A helical minibinder for a PIN-family toxin component

A lone proline sat in a loop at the site studied here, beside helices bearing leucines and several glutamates. The target was the putative toxin-antitoxin system toxin component, PIN family, from an Anaerolineae bacterium, and the sequence may be one domain of it. All structures and outcomes were computed, with binding judged from predicted interfaces rather than measured.

Target sequence: MEIVALIDTNVWVSALINPHGFPAKTRDAWLAGRYKIVVSKPLLEELEDVLHRPRIQQKFGVTEAQAEELLLLITERATPVEISGELHLCRDPRDNCWKQPSSAVATRIVSRDEDITRDQELLAQLKKRRIKAVTVSRFLAELEE

Starting binder, 68 residues: DEFDRYFRTLNRRLPPFITSPASERLVRERMAAWRARLAPRIGRISSDQLWIAWVELVRETHAALLAQ

Predicted starting complex, target first:
């Protein structure tokens, strides 16, 4: 029915770096209203931090204006959610455990990270909460069905 | 303080819409009212709940700036 996705930070960043890639098509589908997104405080803060890194701006030409425009769109249109303490999914303490979607809202986690999309223990825990962890290409294929 | 951080973030996010002294006053007044509503609750709400309230402030302030 309605798809509600948590889009991983690296997907948003990739969408700004390459406007013709699958991450950009995922953003464009969102802007066109084909699915809804959620964001949490740590997810938005991580995205904000990454987009303002000098390396991202210098190496890939992502301007501050582009970063702030995206951050405003997400702030305006995403459903803000609290972090669920029920999902203890990070294996590496340096990972962004706080990116976890609320179990009551998201139905998809969209990531380029194989540690998320191929981790069978994680997938099983997400499935209990009716959440699919999918790659960007798999997600786009799903939207076209 | 956390309110000051949120105020700075809001001013970074909305500058294209802050184009006059009236716009600046609108933003400052909304931030002050928001702070007054939430300051008594700081010990009783989570940092996530405060952040959600800030998201709402951004949306309301943006809409008000566009209406000018």
């Amino acid at each position: 029915m309605e798809i509600v996705a948590l889009i991983d930070t690296n997907v948003w960043v990739s969408a700004l770096i390459n406007p013709h890639g699958f991450p950009a098509k995922t953003r464009d589908a969102w802007l066109a209203g084909r699915y809804k997104i959620v964001v949490s405080k740590p997810l938005l803060e991580e995205l904000e931090d990454v987009l303002h890194r000098p390396r991202i701006q210098q190496k890939f030409g992502v301007t501050e204006a582009q970063a702030e425009e995206l951050l405003l769109l997400i702030t305006e249109r995403a459903t803000p959610v609290e972090i669920s303490g029920e999902l203890h999914l990070c294996r590496d303490p340096r990972d962004n455990c706080w990116k976890q979607p609320s179990s009551a809202v998201a139905t998809r986690i969209v990531s380029r990270d194989e540690d998320i999309t191929r981790d069978q223990e994680l997938l099983a825990q997400l499935k209990k909460r009716r959440i699919k962890a999918v790659t960007v290409s798999r997600f786009l294929a799903e939207l076209e069905e | 303080d956390e309110f000051d951080r949120y105020f700075r973030t809001l001013n970074r996010r909305l500058p294209p819409f802050i184009t006059s002294p009236a716009s600046e006053r609108l933003v400052r007044e909304r931030m002050a009212a928001w702070r007054a509503r939430l300051a008594p609750r700081i010990g009783r709400i989570s940092s996530d709940q405060l952040w959600i309230a800030w998201v709402e402030l951004v949306r309301e302030t943006h809409a008000a700036l566009l209406a000018q």

The binder's first helix faced the target's Glu48, Glu68 and Leu72, while its third ran past Thr75, Glu76 and the loop holding Pro80. All substitutions were in the binder.

Q49L replaced Gln49, a third-helix residue that grazed the target's Glu82. The variant was far less likely to bind, by the model, and had no reliable pose. Leucine may have been a poor neighbour for the acid, though so slight a contact hardly explains the loss.

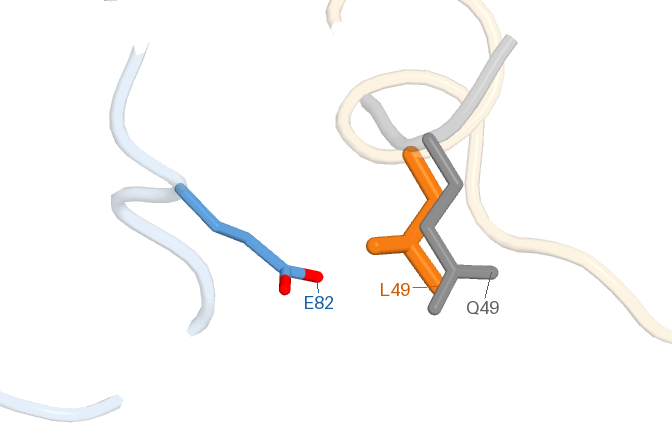
Q49L beside the target's Glu82, with the old side chain gray, the new one orange and target residues blue. Each close-up shows one of several predicted models, with close polar atoms joined by dashes; some don't hold up in repeat predictions, and the text doesn't count them.

W51Y changed Trp51, also in the third helix, which rested against the target's Val39, Ser40, Lys41, Leu44 and Pro80. It underperformed badly in silico. No dependable complex emerged, probably because tyrosine's smaller ring could not span that patch.

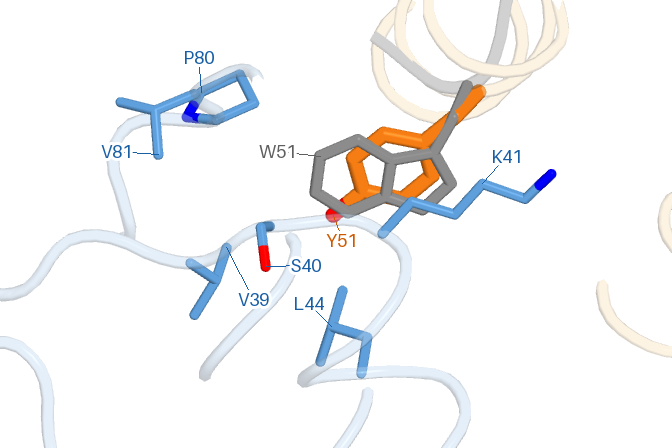
W51Y among the target's Val39, Ser40, Lys41, Leu44 and Pro80.

Further along that helix, H62W replaced a histidine that lay against the target's Glu76 and hydrogen-bonded to it. This was predicted to weaken binding. The tryptophan touched Leu72 and Glu76, and the binder's Arg13 gained a hydrogen bond to Thr75, but the bond to Glu76 disappeared and may have been worth more.

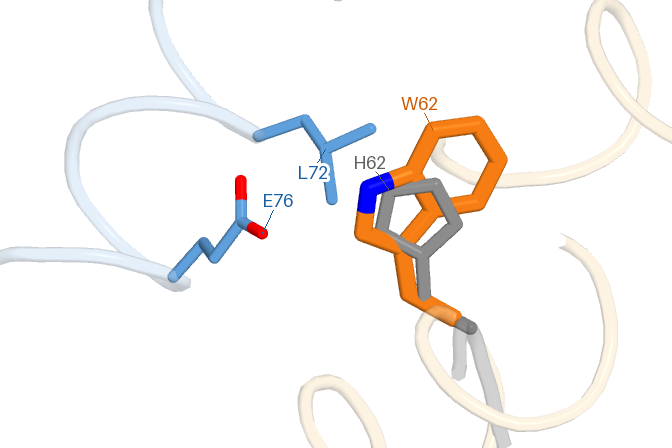
H62W with the target's Leu72 and Glu76.

D48K was paired with Q49L. The binder's Asp48 had leaned on the target's Glu82 and hydrogen-bonded to the Ile83 backbone, while Gln49 brushed Glu82. The pair was far inferior by the score and gave no trustworthy pose. Lysine cannot accept a hydrogen bond as aspartate does, but Q49L alone could account for the result.

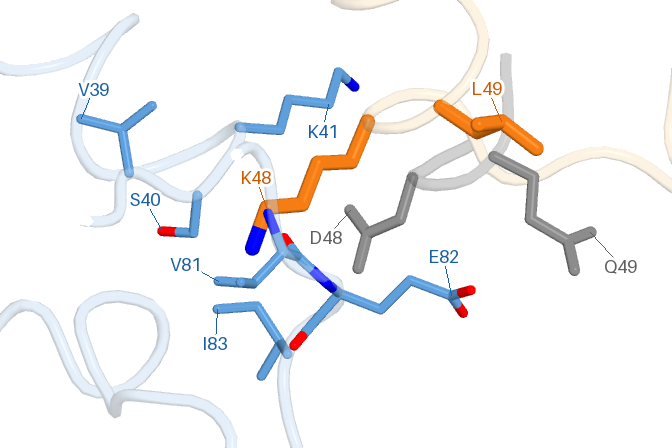
D48K and Q49L laid onto the earlier pose, near the target's Glu82 and Ile83.

S47Q, at a serine just reaching the target's Lys41, came with W51Y in the Val39–Pro80 patch. Together they were expected to hurt greatly. The binder's placement was uncertain, as with W51Y alone, so glutamine's own effect was unknown.

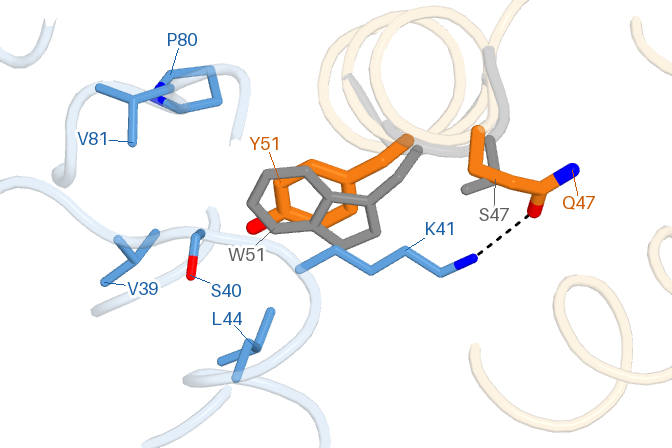
S47Q and W51Y near the target's Lys41, Leu44 and Pro80.

N11L replaced a first-helix asparagine with no lasting target contact. It outperformed the starting binder in silico and became the best design so far. Leu11 also stayed clear of the target, although the binder's His62 now touched Leu72. Leucine favors helices more than asparagine does and may have steadied this one.

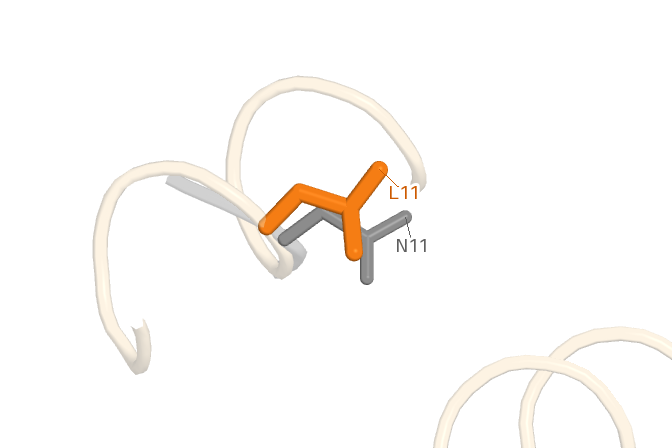
N11L, with no target residue close enough to draw.

On that background, R13A trimmed the first helix's Arg13, which formed salt bridges with the target's Glu48 and Glu68 and lay across Leu71 and Leu72. Predicted binding weakened sharply, and no convincing pose remained. Alanine presumably lacked both the charge and the reach.

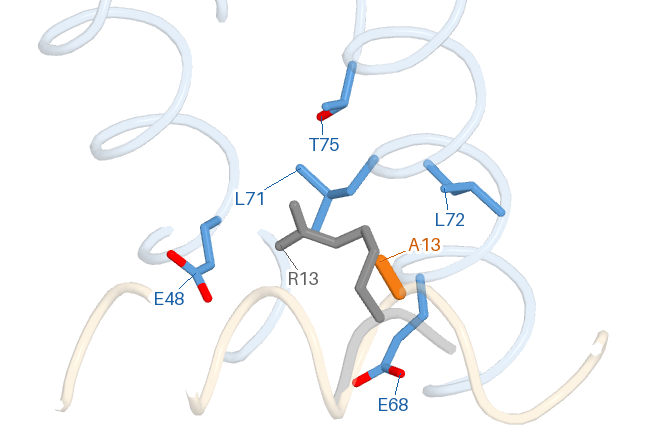
R13A facing the target's Glu48, Glu68, Leu71 and Leu72.

R13Y changed the same bridging arginine, and L14R changed its neighbour, which rested on the target's Leu72. By the model, this variant was much less likely to bind. Its pose was unresolved. Moving the positive charge one position along apparently did not compensate, and it also removed a hydrophobic partner for Leu72.

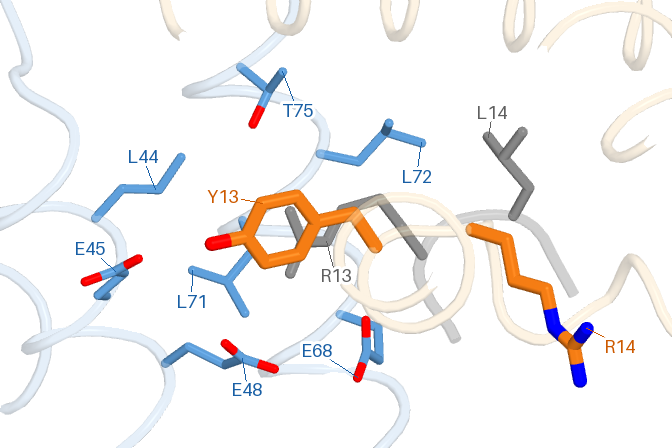
R13Y and L14R near the target's Glu48, Glu68, Leu71 and Leu72.

I52V shortened the third helix's Ile52, which sat against the target's Pro80. The variant was far inferior by the score. Valine only skimmed the proline, suggesting that a single methylene group mattered to the fit.

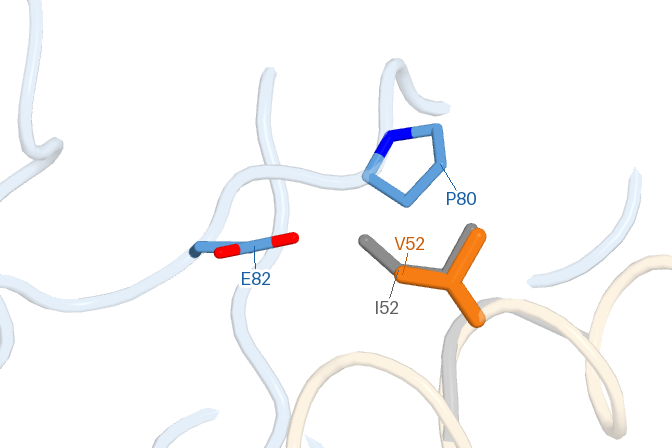
I52V with the target's Pro80 and Glu82.

R13Q put glutamine where arginine had engaged the target's Glu48, Glu68, Leu71 and Leu72. It was expected to hurt badly, and the model found no secure placement. A polar side chain without the charge and length seemed insufficient.

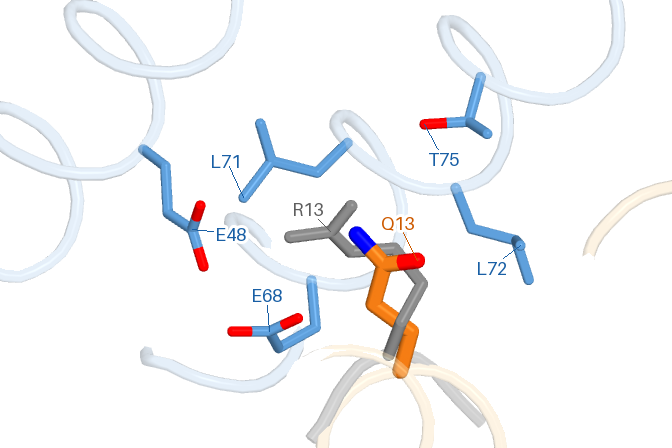
R13Q facing the target's Glu48, Glu68, Leu71 and Leu72.

R12S and R13I replaced adjacent arginines that each formed salt bridges with the target's Glu48 and Glu68. Arg12 also lay against His52, and Arg13 against the leucines. The variant underperformed severely in silico, without a credible pose. Both glutamates lost their charged partners, a likely cause, though Arg12's share could not be separated.

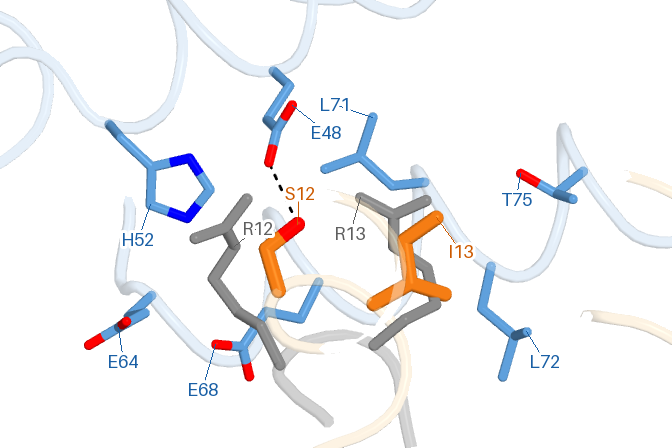
R12S and R13I near the target's Glu48, His52, Glu68 and Leu72.

L14Y enlarged the first-helix leucine that touched the target's Leu72. This was predicted to weaken binding greatly. No reliable complex formed, perhaps because the position suited a compact, nonpolar side chain.

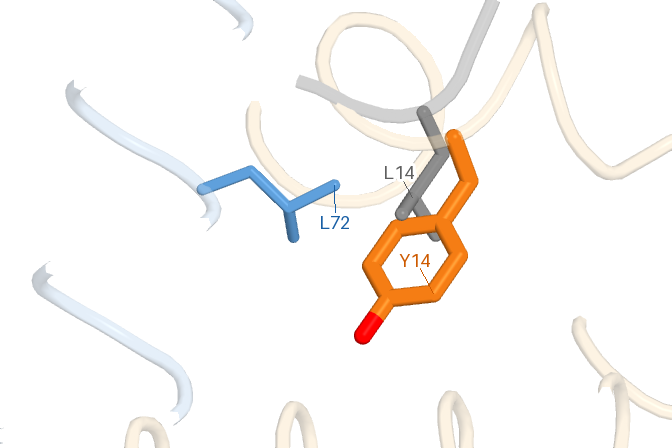
L14Y beside the target's Leu72.

F17Y added a hydroxyl to a first-helix ring resting on the target's Leu72, while A53S changed a third-helix alanine with no regular target contact. The pair was superior by the score and joined N11L in the best design so far. Neither new residue held a consistent contact in this prediction, so the interface did not explain the gain, and neither could be credited alone.

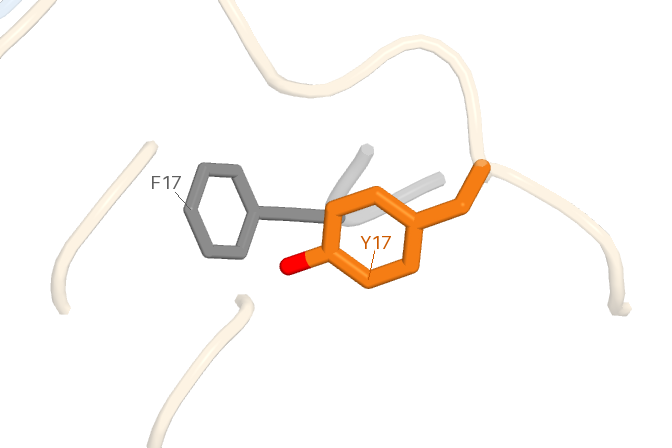
F17Y with the old binder laid onto the new pose, and no target residue close enough to draw.

R5M removed a first-helix arginine that paired with the target's Glu45 but lay near the like-charged Lys41. R13E reversed the charge of Arg13, which now hydrogen-bonded to Thr75 besides its glutamate and leucine contacts. The variant was far less likely to bind, by the model, and lacked a dependable pose. Repulsion from Glu48 and Glu68 was plausible, leaving the effect of R5M unclear.

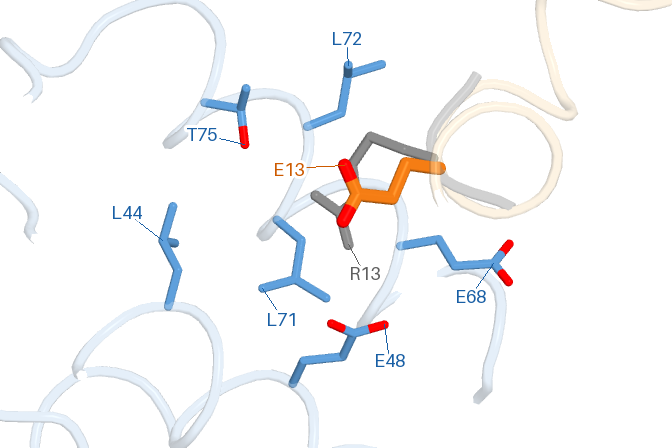
R13E near the target's Glu48, Glu68 and Thr75.

W51Y, in the Val39–Pro80 patch, was combined with V58D, at a third-helix valine touching the target's Thr75. They were expected to hurt substantially. The pose was indeterminate. A charge at a packed position may have been costly, but W51Y had already done as much alone.

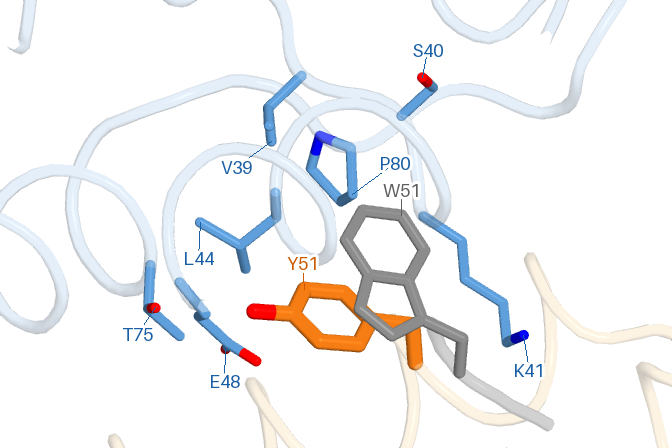
W51Y laid onto the earlier pose, near the target's Val39, Leu44 and Pro80.

S46H altered a loop serine that grazed the target's Glu82, with W51Y again replacing the tryptophan spanning Val39 to Pro80. This variant underperformed by a wide margin in silico. His46 made no persistent contact, and Tyr51 kept Ser40, Lys41 and Leu44 but lost Val39 and Pro80. That supported the inference that tyrosine covered too little surface.

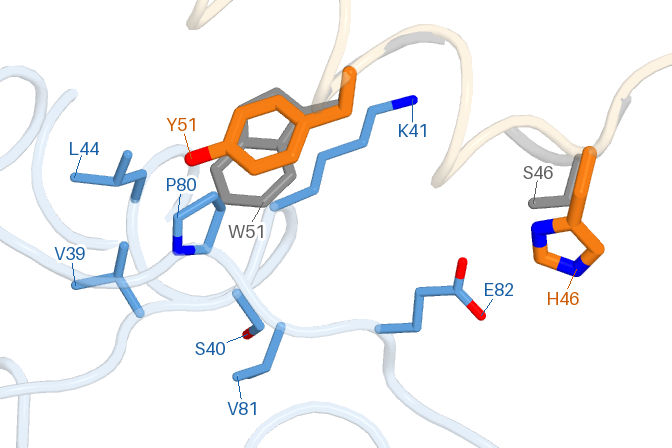
S46H and W51Y near the target's Val39, Lys41, Pro80 and Glu82.

E29D and L38M changed second-helix residues with no stable target contacts. They were predicted to strengthen binding, and both were carried into the best design so far. The new residues also stayed off the interface, so any benefit was presumably indirect and could not be assigned to either.

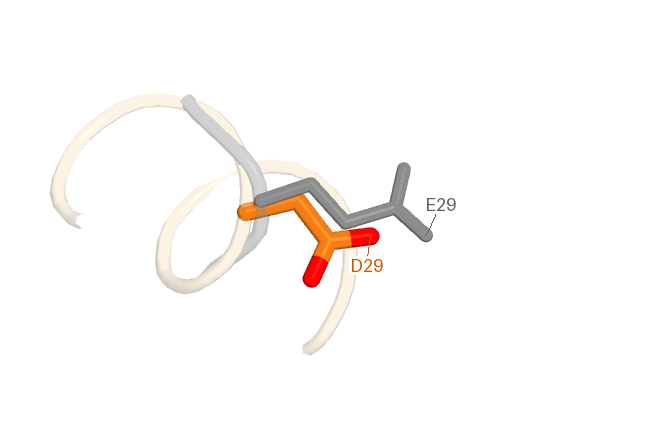
E29D, with no target residue close enough to draw.

R12K replaced the arginine engaging the target's Glu48, Glu68 and His52, and Y17P replaced a tyrosine that in this design rested on Leu72. The pair was far inferior by the score, with no firm pose. Lysine kept the charge but not arginine's broad hydrogen-bonding group, while proline removed the ring and could distort the helix. Either might have been responsible.

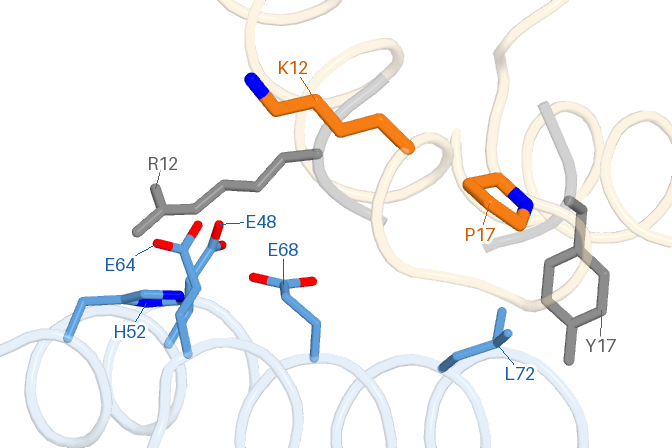
R12K and Y17P laid onto the earlier pose, near the target's Glu48, His52, Glu68 and Leu72.

The best design overall carried N11L, F17Y, E29D, L38M and A53S. Its interface was confidently predicted, and it far outperformed the starting binder in silico.

Final sequence: DEFDRYFRTLLRRLPPYITSPASERLVRDRMAAWRARMAPRIGRISSDQLWISWVELVRETHAALLAQ

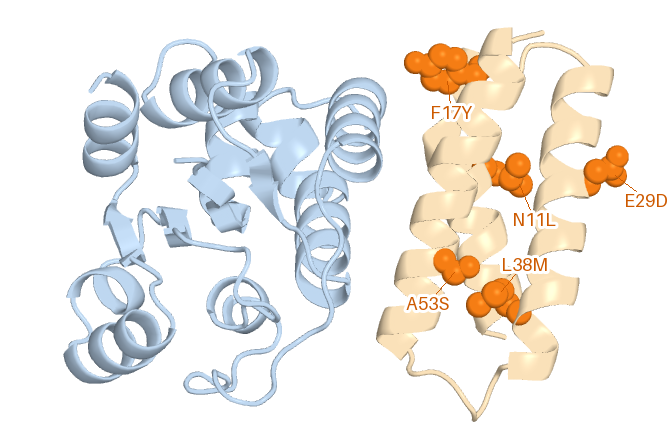
The final complex, with the target pale blue, the binder pale orange and the side chains that differ from the start as orange spheres.

The predictions favored a binder that met the target's acids with positive charge and covered its nonpolar patches closely. That meant arginine at binder position 13 for Glu48 and Glu68, and probably at 12, which was never changed alone. They also favored leucine at 14 against Leu72, tryptophan at 51 across the Val39–Pro80 patch, isoleucine at 52 on Pro80, histidine at 62 for Glu76 and, less explicably, glutamine over leucine at 49. The binder's Arg5, Tyr17, Asp48, Val55, Val58 and Arg59 completed the interface but were not tested singly. The changes to avoid were removing the charge at 13, shrinking 51 or 52, and putting bulkier rings at 14 or 62. Predicted gains came from variants that preserved the core contacts and mostly altered residues away from the target.